Our starting design is a nanobody that sits against a helical stretch of tRNA 2-thiouridine synthesizing protein B from Paraferrimonas haliotis and reaches across to the neighbouring strands and loops. All the structures and outcomes we will discuss are computed, not measured.

The target sequence: MILHRINTAHTESNGLDVCLTYLNDNDTLVLAQNAVVCACMPSLKQRLSGLSVKIMSDDLTARGLQHKLTIDAELIDDSQFVELCASHNKVITW

The starting nanobody: QVQLQESGGGLVQAGGSLRLSCAASGNSISNMFMGWYRQAPGKEREFVAAIIRSGSTYYADSVKGRFTISRDNAKNTVYLQMNSLKPEDTAVYYCASLSNGYWGQGTQVTVSS

The two are predicted to dock like this:
């Protein structure tokens, strides 16, 4: 199981696109920093639906996006992120 | 960009202690989630310990009470103090920035009985 963390928005880099190519069924995707915008884009809703997606709550709130989500994903804090790191064999940041 | 360099590994008898260091260069680690992973021969890499921005620390169950992670922001360095070492602690230990995706090259720890 791999924990995938994205820090950049879809419009800033192809990090999400590349990550989704390598994502396996047991993997977890964490949207952090500017990447939280991806959880608010209708054009990405279908690609993210059905995946294990977590969103860093503080990054979402700092951007005023907490009411703009287009997907159903768990909001997590710093301690929950580390718990995910502990339950996965590897962490990759895209 | 951050480069991570581990040191302090080696051969130690069971029950002994080692202190691993992870020196960072290129940028400050004070706001990063820093951690240690280990990989034993023929096994997958596993989480050992982490320290987050606030200074809170987290440990795998297998090392709780024996290992301590700490950070010295002035030296831009993360430490793993390993006490009461067991043969099953034998592995390559990797330092990482979990929030930013930087990894060290690893340092070998071998615990003999």
């Amino acid at each position: 199981m791999i924990l995938h963390r994205i820090n950049t928005a879809h419009t800033e880099s192809n990090g999400l696109d590349v990550c989704l190519t390598y994502l396996n069924d047991n993997d977890t995707l964490v949207l952090a920093q500017n990447a939280v915008v991806c959880a608010c884009m209708p054009s990405l809703k279908q690609r993210l639906s059905g995946l294990s997606v977590k969103i860093m709550s503080d990054d979402l709130t700092a951007r005023g996006l907490q009411h703009k989500l287009t997907i159903d994903a768990e909001l997590i804090d710093d301690s929950q992120f580390v718990e995910l790191c502990a339950s996965h064999n590897k962490v990759i940041t895209w | 960009q951050v480069q991570l360099q581990e040191s302090g590994g080696g051969l130690v008898q069971a029950g002994g202690s080692l202190r691993l260091s992870c020196a960072a260069s290129g940028n400050s680690i004070s706001n990063m989630f820093m951690g240690w992973y280990r990989q034993a021969p023929g096994k997958e890499r596993e989480f050992v310990a982490a320290i987050i921005r606030s200074g809170s620390t987290y440990y795998a169950d297998s090392v709780k009470g024996r290992f301590t992670i700490s950070r010295d922001n002035a030296k831009n360095t993360v430490y793993l103090q390993m006490n009461s070492l067991k043969p099953e602690d034998t592995a390559v230990y990797y330092c990482a920035s979990l929030s930013n995706g930087y990894w060290g090259q690893g340092t070998q720890v071998t615990v003999s009985s």

We number each chain sequentially, without an antibody scheme. The binder's Phe33, in CDR1, rests on target Asp78 and Phe81. From CDR2, Arg53 forms a salt bridge with target Asp78, and Tyr58 lies against target Ser79 and Val82. In the framework, Phe47 covers target Val82 and Ala86, while Tyr37 hydrogen-bonds to the backbone of target Cys85. From CDR3, Leu98 touches that same cysteine, and the Ser99 backbone hydrogen-bonds to target Arg5 and Asn7.

Each step makes swaps in the binder and is compared with the parent sequence, the best design up to that point.

## Step 1: Positions 99 and 100

S99H + N100Y is predicted to be severely damaging. In CDR3, Ser99 supplies backbone hydrogen bonds and Asn100 grazes target Asn7 and Thr93. With rings at both positions, no reliable pose emerges, perhaps because the loop no longer fits.

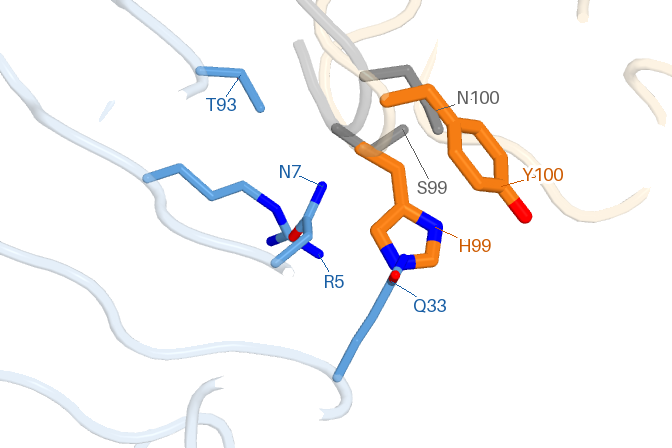
S99H + N100Y near target Arg5, Asn7, Gln33 and Thr93, with old side chains in gray, new ones in orange and target residues in blue. In every panel, a dashed line is a polar contact in that particular model; the description keeps to bonds found in a majority of the models.

## Step 2: Positions 33 and 100

F33Y + N100D is expected to reduce affinity. Tyr33 keeps the old ring's contacts and adds a hydrogen bond to target Asp78, while Asp100, like the asparagine, only brushes the target. These contacts don't explain the decline.

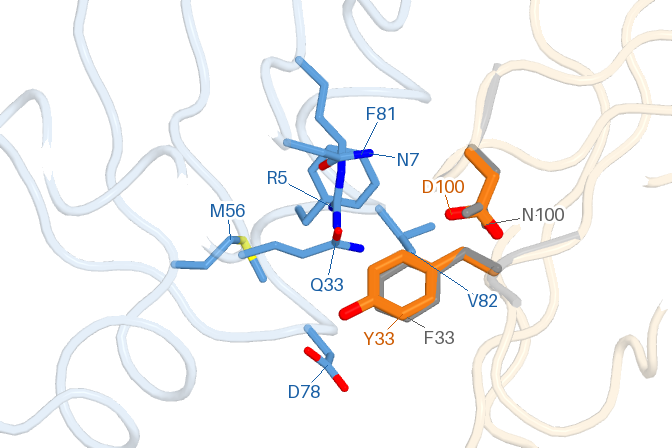
F33Y + N100D beside target Asn7, Gln33, Asp78 and Phe81.

## Step 3: Positions 52 and 98

For I52W + L98V, the prediction is heavy damage, with no dependable pose. Tryptophan may crowd a CDR2 site where isoleucine just reaches target Asp78 and Val82, or the shorter valine may fall short of target Cys85.

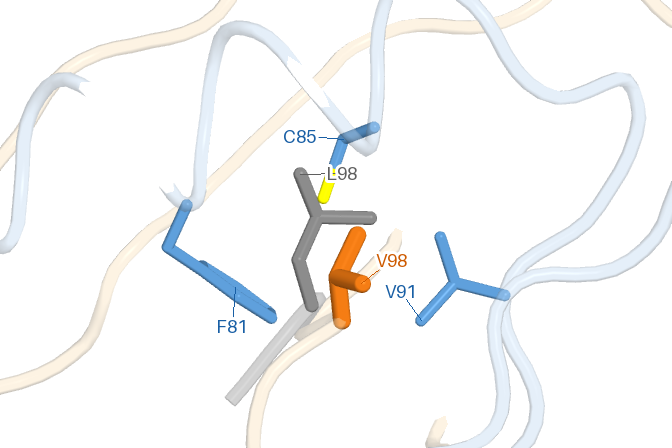
L98V, laid onto the earlier design's pose, near target Phe81, Cys85 and Val91.

## Step 4: Positions 33 and 50

F33N + A50V is expected to reduce affinity sharply, and the complex cannot be modelled with confidence. Asparagine removes the nonpolar surface facing target Phe81, and valine adds bulk where CDR2's Ala50 skims target Val82. Either could be responsible.

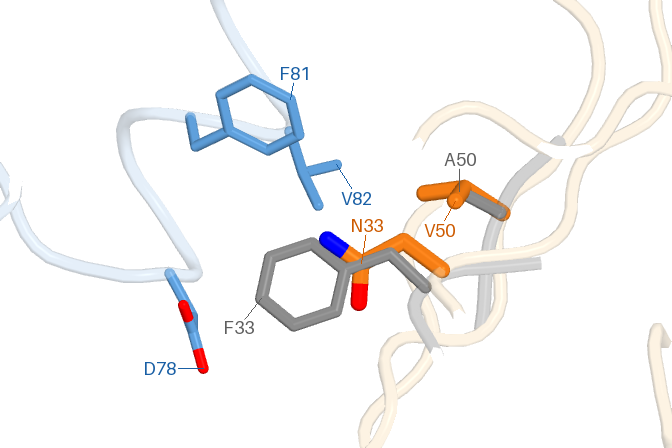
F33N + A50V beside target Asp78, Phe81 and Val82.

## Step 5: Positions 53 and 101

R53I + G101Y is predicted to be very damaging, again leaving the pose uncertain. Isoleucine cannot form arginine's salt bridge to target Asp78, and tyrosine puts a ring where a flexible CDR3 glycine grazes target Thr93.

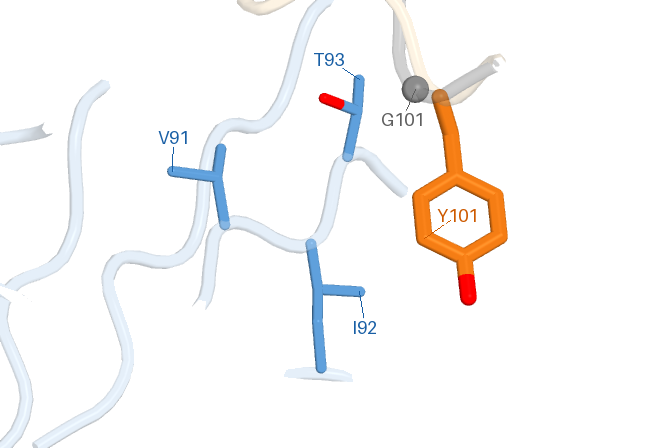
G101Y near target Val91, Ile92 and Thr93.

## Step 6: Positions 33 and 52

With F33W + I52T, we expect greatly reduced affinity and obtain no trustworthy pose. Tryptophan may be too large for Phe33's place against target Asp78 and Phe81, though the trimming of binder Ile52 clouds that inference.

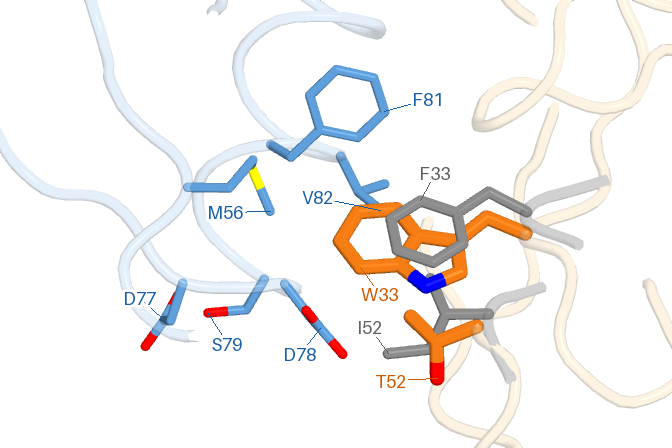
F33W + I52T beside target Asp78, Phe81 and Val82.

## Step 7: Positions 56 and 99

S56N + S99T is predicted to be tolerated, with essentially no change. Neither serine nor asparagine at CDR2 position 56 holds a lasting contact, and Thr99 preserves the backbone bonds to target Arg5 and Asn7. We keep the parent sequence, still our starting design.

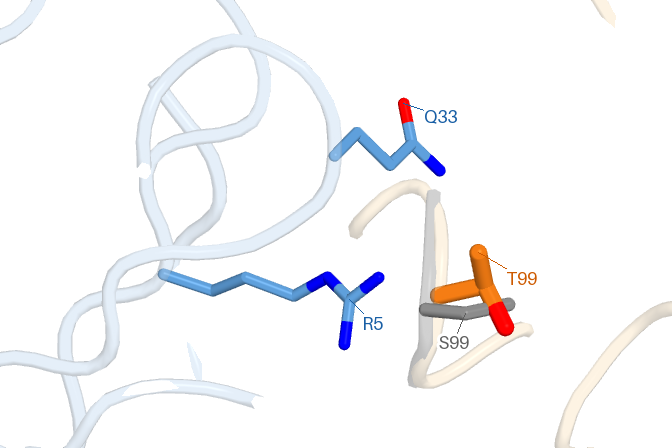
S99T near target Arg5 and Gln33.

## Step 8: Positions 33 and 98

F33S + L98E is predicted to be highly damaging and yields no convincing pose. The binder's nonpolar contacts with target Phe81 and Cys85 now depend on a small polar residue and a charged one, both plausibly poor partners for that surface.

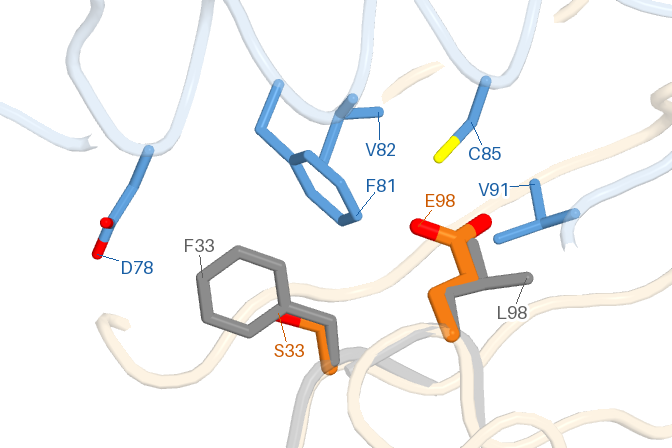
F33S + L98E, laid onto the earlier design's pose, near target Asp78, Phe81 and Cys85.

## Step 9: Positions 58 and 100

Y58L + N100H is expected to enhance affinity. Where tyrosine meets target Ser79 and Val82, leucine meets Val82 and Glu83; His100 remains a glancing contact. Binder Phe33 also gains packing against target Val82, and binder Ile52 against target Asp78, suggesting a closer fit to the helix. Both swaps enter the parent sequence.

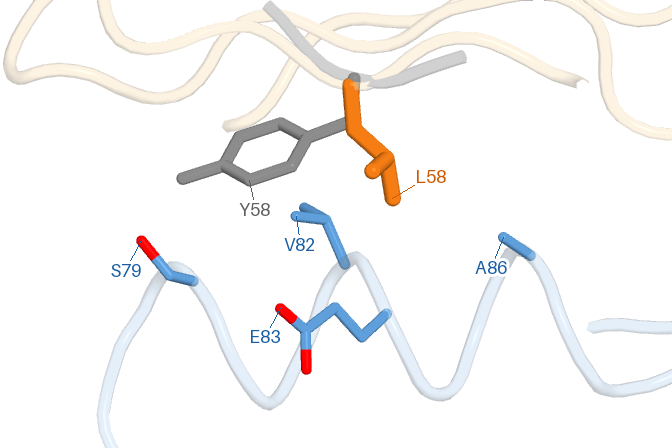
Y58L beside target Ser79, Val82, Glu83 and Ala86.

## Step 10: Positions 58 and 99

L58I + S99Q is predicted to be strongly damaging. Ile58 retains leucine's partners, and Gln99 keeps its backbone bonds while adding packing against target Arg5. However, binder Ala50 loses a contact it has in the parent sequence, with target Val82. The binder may sit less snugly, but this hardly explains so large a drop.

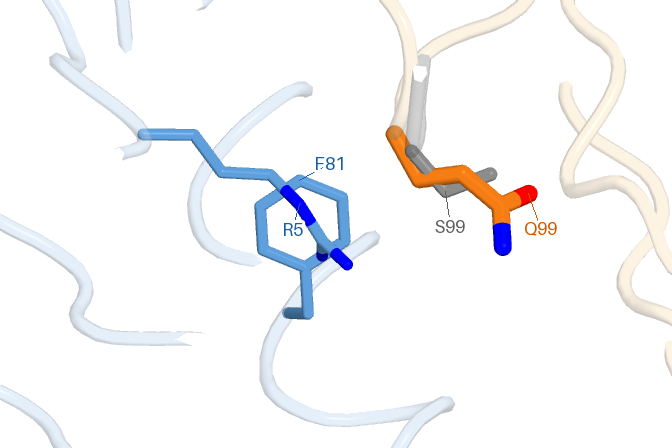
S99Q near target Arg5 and Phe81.

## Step 11: Positions 98 and 100

We expect L98I + H100F to reduce affinity greatly, and no credible pose is found. Isoleucine branches closer to the backbone than leucine and may fit target Cys85 poorly. Alternatively, phenylalanine may not suit histidine's polar surroundings of target Asn7, Gln33 and Thr93.

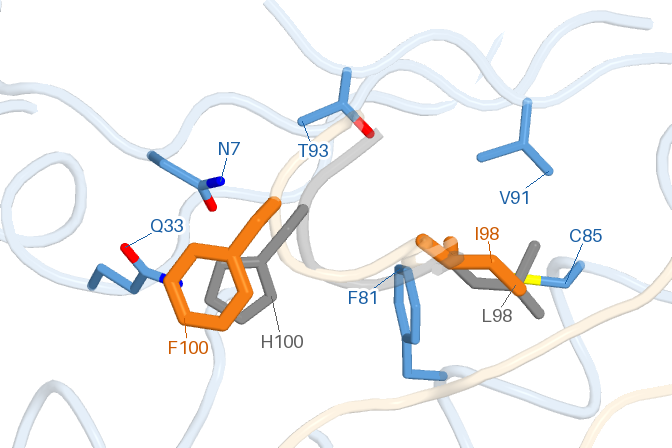
L98I + H100F near target Asn7, Gln33, Cys85 and Thr93.

## Step 12: Positions 52 and 100

I52T + H100D is predicted to be advantageous. The smaller Thr52 maintains packing against target Asp78 and Val82, Asp100 lightly touches target Asn7 and Thr93, and the backbone of binder Leu98 gains a hydrogen bond to that threonine. Both swaps carry forward. Thr52 and Asp100 also appear in steps 6 and 2, respectively, which casts suspicion on the position 33 swaps there, although the parent sequence differs.

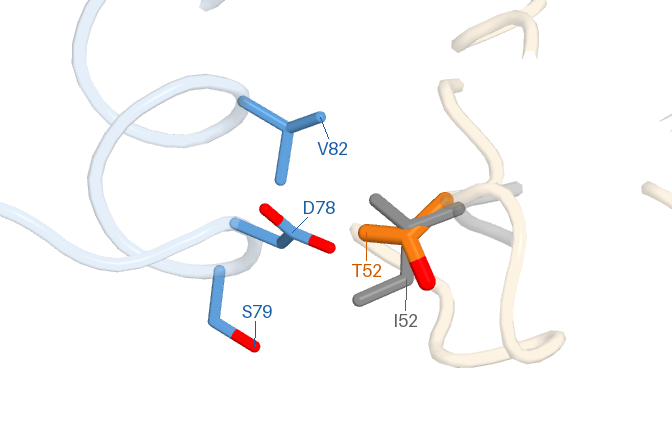
I52T beside target Asp78, Ser79 and Val82.

## Step 13: Positions 28 and 33

S28P + F33I is expected to enhance affinity markedly. CDR1 position 28 makes no stable contact before or after, though proline could stiffen the loop. Ile33 keeps target Asp78 and Phe81 but lets go of Val82.

Elsewhere in the binder, Phe47 gains packing against target Cys85, Arg53 adds a backbone hydrogen bond to target Asp78, and Asp100 hydrogen-bonds to target Gln33, while Leu98 loses its bond to target Thr93. A compact side chain at 33 may let the whole face settle, but we cannot separate the swaps. This becomes the parent sequence.

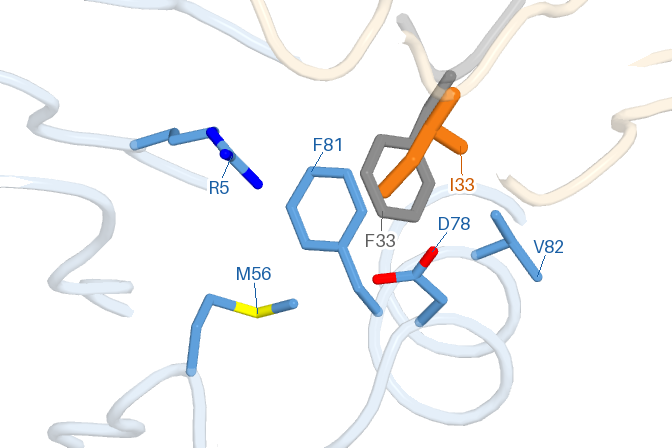
F33I beside target Asp78, Phe81 and Val82.

## Step 14: Positions 53 and 101

R53K + G101R is predicted to be very damaging. Lys53 keeps the salt bridge to target Asp78 but lacks the backbone bond. Arg101 and the Asp100 backbone engage target Thr93, yet binder Thr52 loses target Val82, and Asp100 loses its bond to target Gln33. The new contacts apparently fail to compensate.

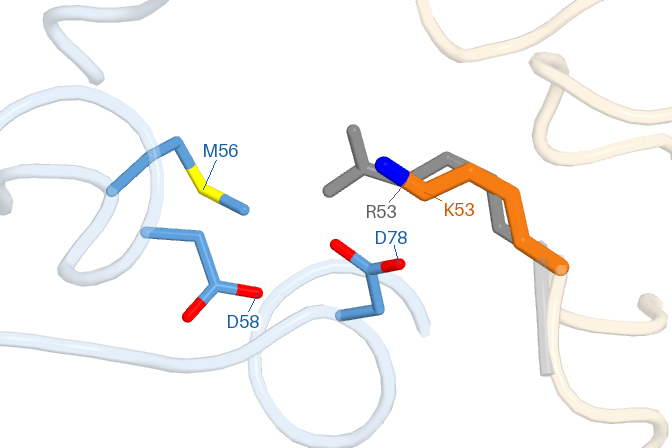
R53K near target Met56, Asp58 and Asp78.

## Step 15: Positions 33 and 101

For I33M + G101Y, the expectation is much reduced affinity. Met33 extends its packing to target Val82, while Tyr101 merely grazes target Thr93. Binder Asp100 switches from target Gln33 to Asn7, and the contacts that binder Phe47 and Arg53 acquired in step 13 disappear, suggesting that the closer seating is undone.

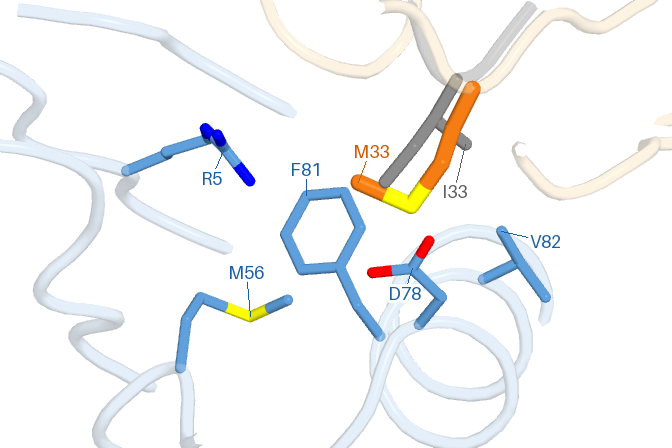
I33M beside target Asp78, Phe81 and Val82.

## Step 16: Positions 99 and 101

S99Y + G101Y is predicted to do severe damage. Tyr99 lies against target Ala32, Gln33, Met56 and Phe81 and hydrogen-bonds to Asp59, but gives up the backbone bond to Asn7. Tyr101 reaches target Thr93 and bonds to the Val91 backbone. Target Val82 loses binder Thr52 and gains binder Phe47. The rings may be making their many contacts at the expense of the overall fit.

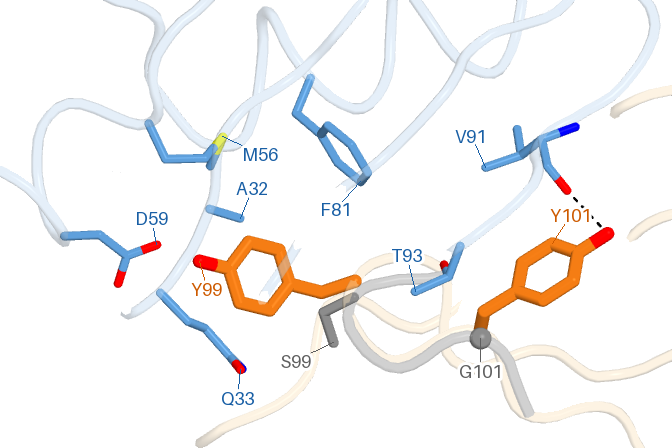
S99Y + G101Y among target Gln33, Met56, Asp59, Phe81, Val91 and Thr93.

## Step 17: Positions 33 and 58

I33K + L58W is expected to reduce affinity steeply, with no reliable placement of the binder. Lysine could in principle pair with target Asp78, but it also brings charge beside Phe81. Tryptophan may overfill leucine's site on target Val82 and Glu83.

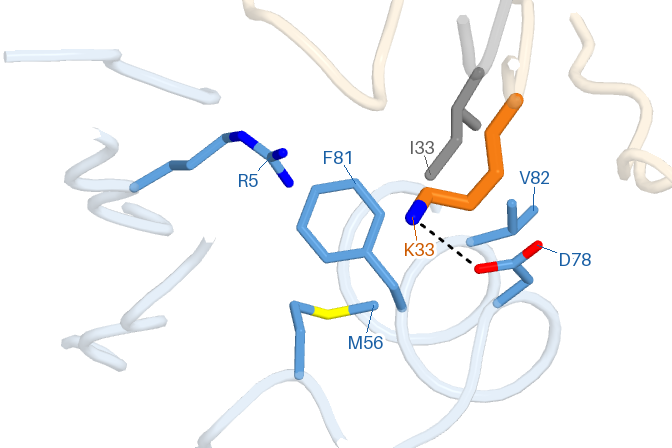
I33K near target Asp78, Phe81 and Val82.

## Step 18: Positions 100 and 101

D100E + G101Y is predicted to be strongly damaging. Glu100 retains the hydrogen bond to target Gln33, and Tyr101 rests on target Ile92 and Thr93, but binder Thr52 again loses target Val82. Extra bulk in CDR3 may shift the binder on the helix.

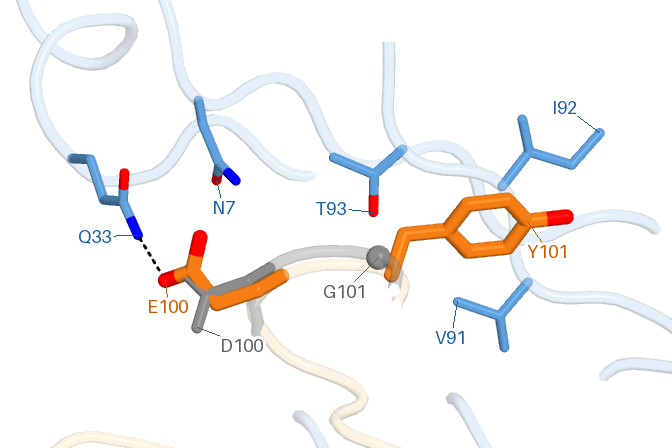
D100E + G101Y near target Gln33, Ile92 and Thr93.

## What this target wants

The best design comes from step 13 and carries S28P + F33I + I52T + Y58L + N100D. It is predicted to bind far better than the start, with a confidently modelled interface.

The final sequence: QVQLQESGGGLVQAGGSLRLSCAASGNPISNMIMGWYRQAPGKEREFVAAITRSGSTLYADSVKGRFTISRDNAKNTVYLQMNSLKPEDTAVYYCASLSDGYWGQGTQVTVSS

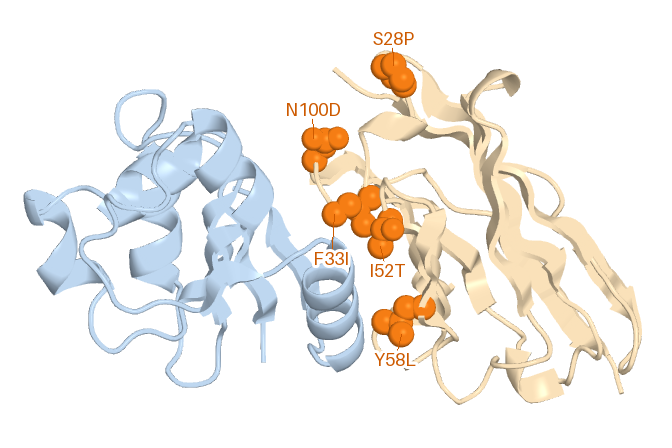
The final complex, with the target in pale blue, the binder in pale orange and side chains that differ from the start as orange spheres.

Because the swaps come in pairs, our advice for any single position is an inference. The predictions favor a compact, mostly nonpolar face against the target helix from Asp78 to Ala86. On the binder, that means Ile33 against target Phe81; Ala50, Thr52 and Leu58 around target Val82; and Phe47 and Leu98 against target Cys85.

Polar contacts border this patch. The predictions favor binder Arg53 for target Asp78, a small serine or threonine at 99 whose backbone meets target Arg5 and Asn7, and the short Asp100 for target Gln33.

They disfavor tryptophan on the helix-facing surface, polar or charged residues at binder position 33, larger side chains at 99, and the tested replacements of Arg53, Leu98 and Gly101. Added contacts alone do not reliably help: the favored designs keep their hold on the helix and keep CDR3 lean.